User: What is the target, and where is the site?

Advisor: It is a polymerase beta nucleotidyltransferase domain-containing protein from Bacillota, possibly just one domain of it. The site covers the acidic end of a helix, the loop that follows, and a second, basic loop.

User: Here is the target: MENTGIKPQVIHEICHLAEQYGIDKVILFGSRARGDYKRVSDIDLAVSGKDVVRFALDVEEETSTLLKFDVVDLNSAMQQELRDSIAAEGRVLYEKI

And the starting nanobody: DVQLVESGGGLVQPGGSLRLSCAASGFTSSIKKWGWFRQAPGKEREFIGAIKWRDGSTFYAVSVKGRFTISRDNSKNTLYLQMNSLRPEDTAVYYCAAKAYDYSLGRNELYWGQGTLVTVSS

In silico complex, binder last:
């Protein structure tokens, strides 16, 4: 995943955790998806699947980064502006086959 | 909440070694990851390395891997950064940082120390 500032190892760890918790899709959005991130910018993920809560906890605790994660559940209520932003700029990191 | 205080910075010659310490106080049991950043003059703050508190595993930035080693002393609530084979480009203010659960905010936050200056020069 080019121009996100996220190390490939961290992306692999996110995908492994997604599989472990029955996640269907992980979408990167926000500044790292746009490419205008700062080195300490948060990692913004929009996620759908079975155990989003445990997934969100474990990306914070188990990945090889000190960056903060902001995980939103695609199946929860959210402002239309946020949903439109994810659709327009989101980049898929993981999708269950 | 967590307070972090760095120490051990100073002037060192190229090729030399230096050990930094970071003492933690407050709700230290809430720490999940604990590590180091640095900021050279005119540059963005950059990640150096960290330790995962639960299992003790470490991870490092490519620029310092093999030269820097992170360790901890749980009995003293202290994190260490051993810096070997120092280069002039390692000159920076070094910051301790801890990712810990903040009970008042209900989420993980990243806490910072004040920084300690390391100068690598002949």
């Amino acid at each position: 995943m080019e121009n996100t500032g996220i190390k490939p190892q961290v992306i692999h760890e996110i995908c492994h955790l997604a599989e472990q918790y029955g996640i269907d899709k992980v979408i990167l959005f926000g500044s790292r998806a746009r490419g205008d991130y700062k080195r300490v910018s948060d990692i913004d993920l929009a996620v759908s699947g079975k155990d989003v809560v445990r997934f969100a906890l474990d990306v914070e605790e188990e990945t090889s980064t000190l960056l903060k994660f902001d995980v939103v559940d695609l199946n929860s209520a959210m402002q239309q502006e946020l949903r439109d932003s994810i659709a327009a700029e989101g980049r898929v990191l993981y999708e269950k086959i | 909440d967590v307070q972090l205080v760095e120490s051990g910075g100073g002037l060192v010659q190229p090729g030399g070694s230096l050990r930094l310490s970071c003492a933690a106080s407050g709700f230290t049991s809430s720490i999940k990851k604990w590590g180091w950043f640095r900021q050279a003059p005119g540059k963005e703050r950059e990640f150096i390395g960290a330790i995962k508190w639960r299992d003790g595993s470490t991870f490092y930035a490519v620029s310092v891997k093999g030269r820097f080693t992170i360790s901890r002393d749980n009995s003293k609530n202290t994190l260490y950064l051993q810096m070997n084979s120092l280069r002039p480009e390692d000159t920076a203010v070094y910051y301790c940082a801890a990712k810990a659960y903040d009970y008042s905010l209900g989420r993980n936050e990243l806490y910072w120390g004040q920084g300690t200056l390391v100068t690598v020069s002949s």

How do they meet?

Advisor: Every structure and binding effect here is computed, not measured. Numbering runs sequentially along each chain, with no antibody scheme.

The binder's K33, F37, F47, A50 and K99 surround target L66. Salt bridges join binder R54 to target E61 and E62, binder K99 to target E60, and binder E109 to target K68. Framework residues E44 and E46 meet target R39.

User: In the first round, would the binder mutations R54→W and L110→Y disrupt binding?

Advisor: Yes, predicted binding is severely disrupted. Tryptophan cannot keep the CDR2 arginine's salt bridges to target E61 and E62, while tyrosine enlarges a CDR3 residue that only grazes target L66 and K68. The variant has no reliable placement, and neither mutation can be blamed alone.

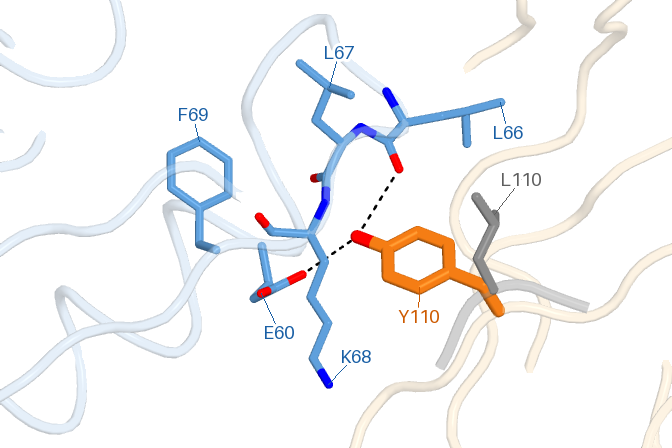
L110→Y near target E60 and L66 to F69, with the old side chain gray, the new one orange and target residues blue. Only one of the repeated predictions is pictured each time, with dashes for its possible hydrogen bonds; the text goes by what most predictions agree on, which may be fewer bonds.

User: Which way does binding move with E109→Y?

Advisor: Downward in the prediction, compared with the starting design. E109 in CDR3 pairs with target K68, and tyrosine removes its charge. That lost attraction is the likely cause, though the new pose is uncertain.

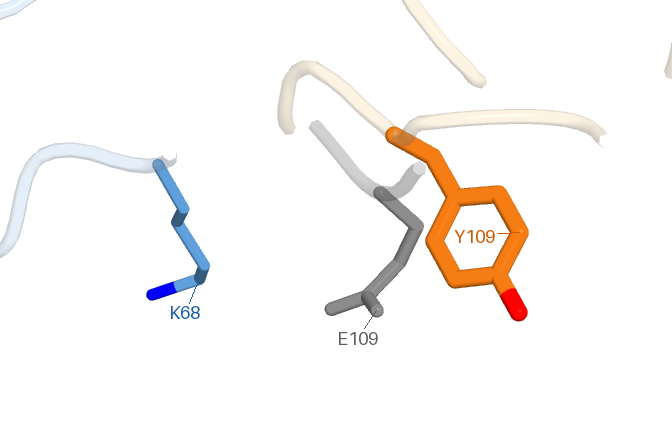
E109→Y beside target K68.

User: Where does K33→Y with K52→S land?

Advisor: Far below the starting design in predicted binding. K33 in CDR1 hydrogen-bonds to the backbone of target E60, T63 and T65, and K52 in CDR2 to that of target E62. A bulky ring and a short serine may fail to replace those bonds, but no dependable structure emerges to check.

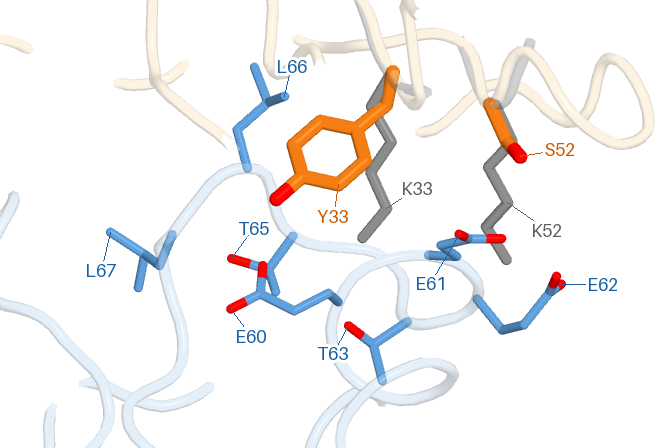
K33→Y and K52→S laid onto the earlier pose, near target E60 to T63 and T65 to L67.

User: Does R54→H with F59→Y bind more tightly?

Advisor: No, it is predicted to bind much less tightly, with no settled pose. Histidine is shorter than arginine and mostly neutral, so it is likely a poorer partner for target E61 and E62. Tyrosine adds a hydroxyl to the CDR2 ring lying against target S64 and T65. Either could contribute.

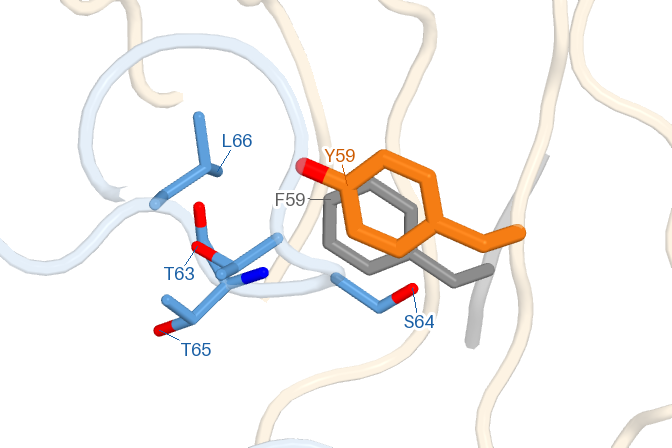
F59→Y beside target T63 to L66.

User: Would switching to K52→T with F59→L improve the design?

Advisor: No, it is a large predicted setback. Threonine probably cannot reach the backbone of target E62 as lysine does, and leucine offers no flat face to target S64 and T65. The new contacts cannot be assigned.

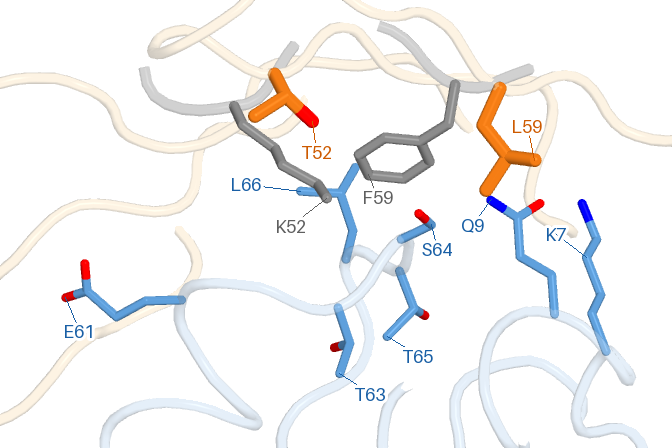
F59→L and K52→T, with target K7, Q9, E61 and T63 to L66.

User: Would F59→L with E109→K disrupt binding?

Advisor: Yes, modelled binding falls sharply. Besides removing the ring that lies against target S64 and T65, this pair turns the partner of target K68 positive. Repulsion is plausible, although the pose is too uncertain to show it.

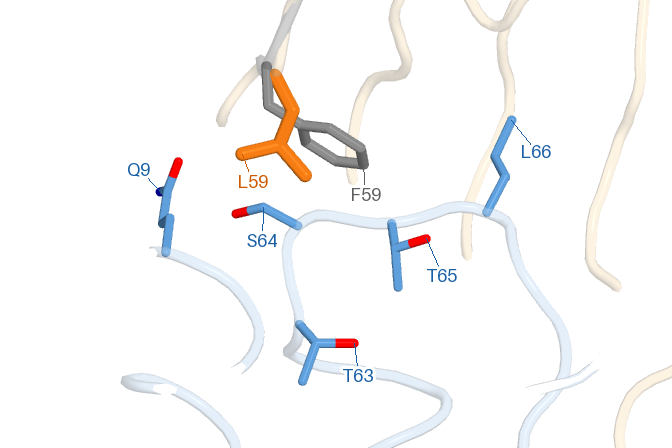
F59→L laid onto the earlier pose, near target Q9 and T63 to L66.

User: What direction does binding take with F59→I and K99→R?

Advisor: Steeply downward, as predicted from an uncertain pose. K99 in CDR3 pairs with target E60, lies against target L66 and bonds to the backbone of target L67. Arginine keeps the charge, but its broader tip may not fit. Binder F59 loses its ring too, so the causes remain mixed.

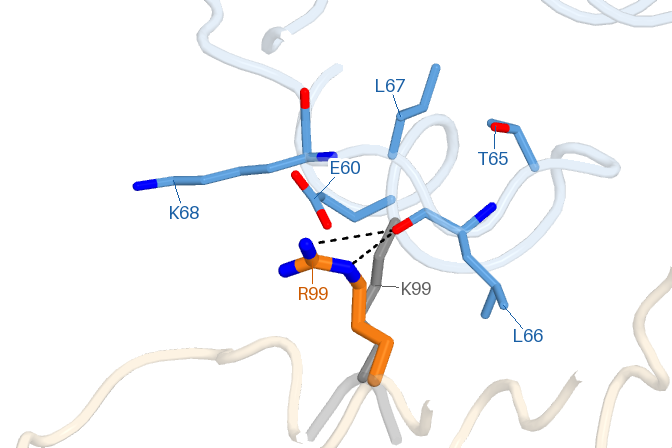
K99→R among target E60 and T65 to K68.

User: Where does W34→F land?

Advisor: On par in predicted binding. Either aromatic residue at this CDR1 position only brushes target L66, which probably explains the tolerance. The starting design remains the current lead.

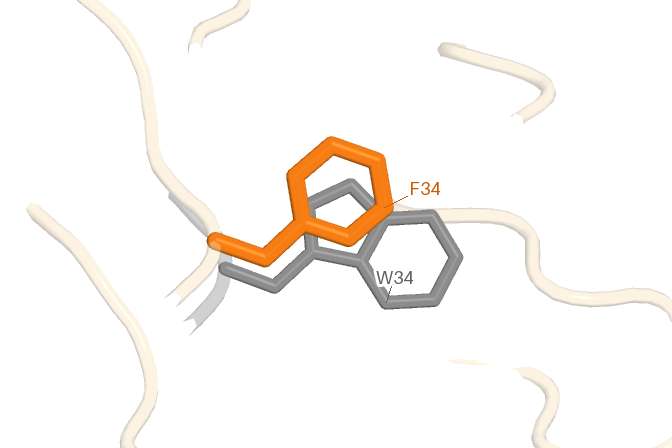
W34→F, with no target residue close enough to draw.

User: Does K33→R with N108→S bind more tightly?

Advisor: No, expected binding is far weaker, and the placement is unresolved. Arginine may not reproduce the bonds from binder K33 to the target backbone. N108 in CDR3 has only marginal contact with target E60 and K68, but this round cannot separate the mutations.

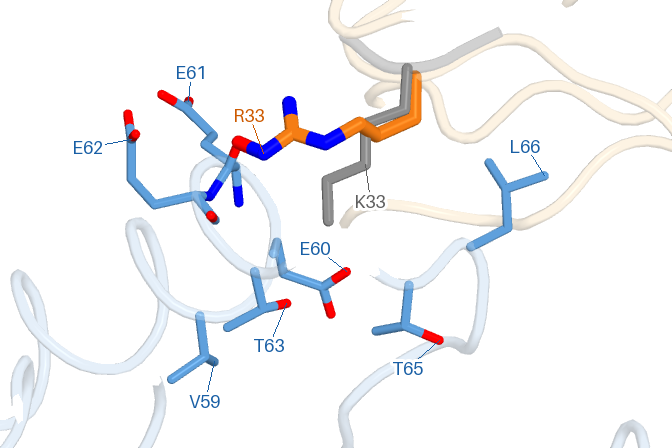
K33→R near target V59 to T63, T65 and L66.

User: Would R54→D improve on the current lead?

Advisor: No, the prediction makes it a lateral change, and it is not kept. The salt bridges to target E61 and E62 vanish, leaving aspartate near the like-charged E62. Elsewhere, binder E44 gains contact with target K38, binder K99 bonds to the backbone of target L66, and binder N108 to target E61. Binder K33 and E46 lose packing against target L66 and R39, respectively. These shifts may balance out, and the arginine's bridges appear dispensable here.

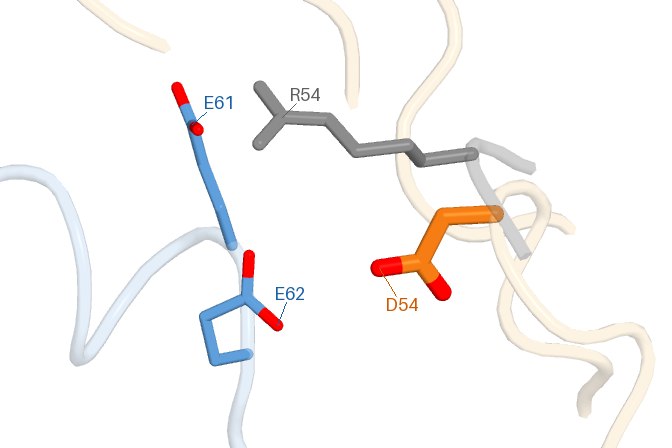
R54→D beside target E61 and E62.

User: Would K33→I with K52→R disrupt binding?

Advisor: No, predicted binding is greatly enhanced, and this becomes the current lead. Binder I33 gives up lysine's backbone bonds and rests against target L66, a natural hydrophobic match. Where binder K52 bonds only to the backbone of target E62, R52 reaches that of target E61, E62 and T63, and also bonds to target S64.

Binder K99 adds bonds to the backbone of target E60 and T65, and binder E44 meets target K38. Arginine's several donors may take over the work at the helix end, but neither mutation is tested alone.

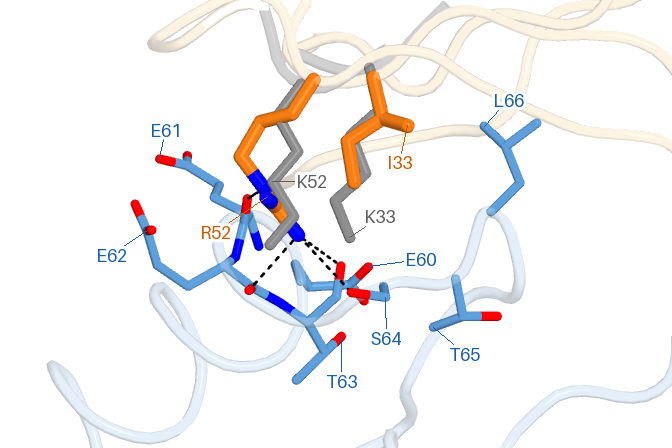
K33→I and K52→R along target E60 to L66.

User: From that lead, which way does R52→S move binding?

Advisor: Sharply downward in the prediction, leaving no trustworthy pose. Serine is probably too short to span target E61 to S64 as arginine does. This single mutation supports a central role for binder R52.

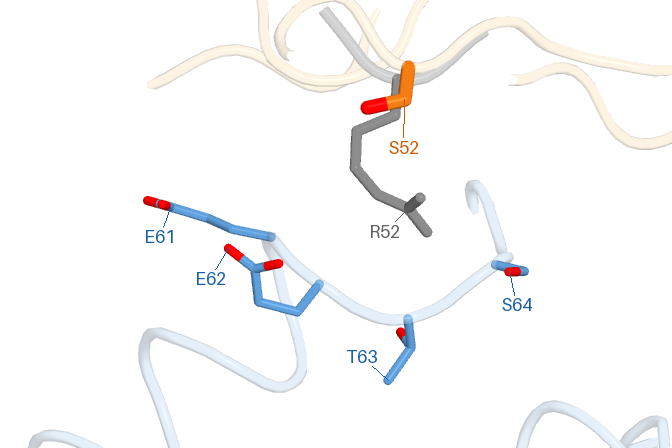
R52→S beside target E61 to S64.

User: Where does K32→F land relative to the current lead?

Advisor: Below it in predicted binding. Both lysine and phenylalanine at this CDR1 position lie against target E61, so the contacts do not explain the drop.

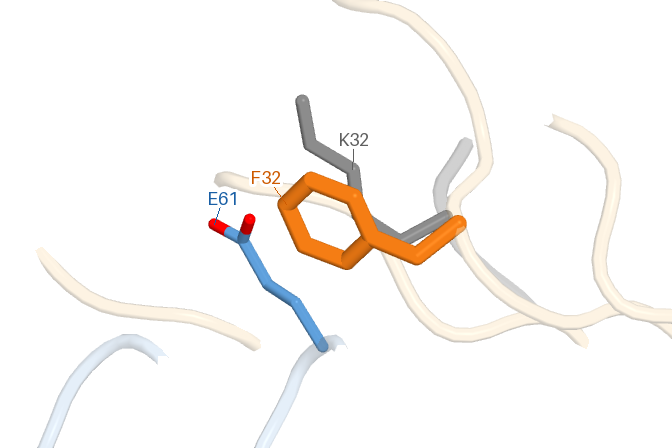
K32→F beside target E61.

User: Does K32→L bind more tightly?

Advisor: Yes, it is predicted to, and it becomes the current lead. Leucine keeps the contact with target E61, which also gains packing from binder I33 and a salt bridge from binder R54. Binder R52 loses its bond to target S64. Since phenylalanine also removes the charge yet fares worse, leucine's size and shape seem to matter.

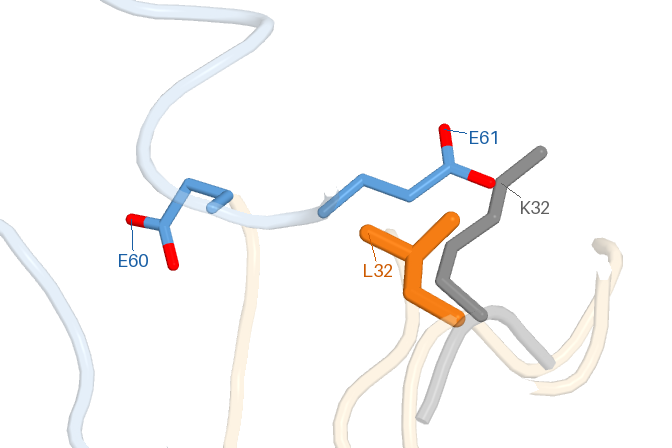
K32→L near target E60 and E61.

User: Would adding A97→V and N108→S improve the design?

Advisor: Yes, it is a predicted improvement, and both CDR3 mutations join the current lead. Valine, like alanine, only skims target L66, and serine keeps asparagine's contact with target E60. Binder E46 loses its packing against target R39. These contacts explain neither the gain nor which mutation supplies it.

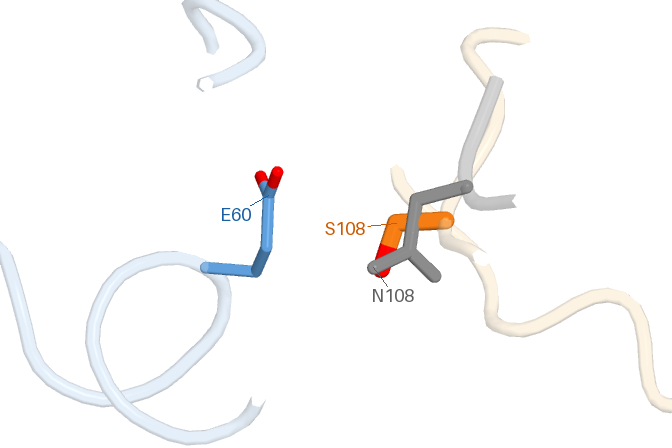
N108→S beside target E60.

User: Would F59→R with S108→T disrupt binding?

Advisor: Yes, computed binding suffers badly, with no clear pose. A flexible, charged chain replaces the ring against target S64 and T65, and threonine adds a methyl group near target E60. Their separate effects are unknown.

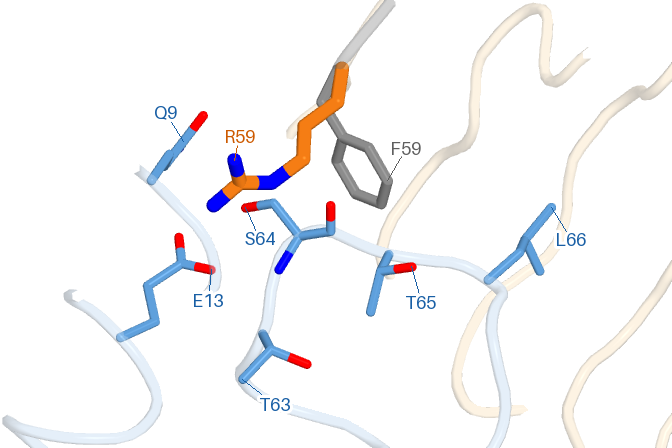
F59→R laid onto the earlier pose, near target Q9, E13 and T63 to L66.

User: Which design is best overall?

Advisor: The one carrying K32→L, K33→I, K52→R, A97→V and N108→S. Its predicted binding is far better than at the start, and its interface is confidently modelled.

Its sequence is: DVQLVESGGGLVQPGGSLRLSCAASGFTSSILIWGWFRQAPGKEREFIGAIRWRDGSTFYAVSVKGRFTISRDNSKNTLYLQMNSLRPEDTAVYYCVAKAYDYSLGRSELYWGQGTLVTVSS

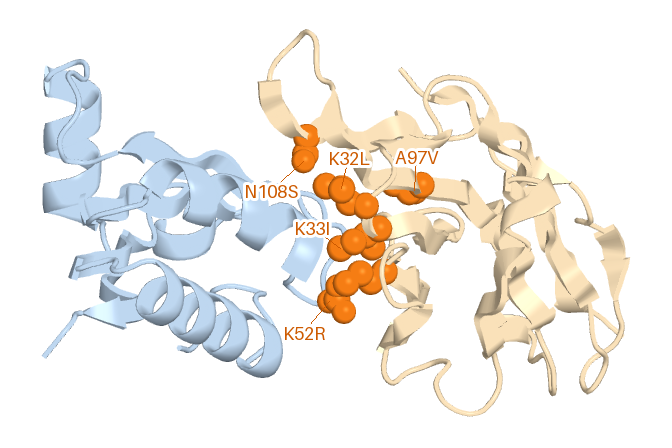
The final complex, with the target pale blue, the binder pale orange and the changed side chains as orange spheres.

User: What does this target want from a binder?

Advisor: The predictions favor a hydrophobic pocket around target L66, built from binder I33, F37, F47 and A50, alongside long, positive side chains that bond to the target backbone. Binder R52 and K99 fill that role, with K99 also pairing with target E60. The predictions also favor leucine at binder position 32, glutamate at 109 opposite target K68, and binder V97 with S108 as a pair.

They argue against serine at binder position 52, phenylalanine at 32 and losing the negative charge at 109. Binder F59 is best kept, since every variant replacing it fares far worse, though always alongside another mutation. Charge matching alone is an incomplete guide: binder position 54 tolerates aspartate in the starting design, so the predictions seem to favor fit and backbone hydrogen bonding at this acidic helix end over simply adding positive charge.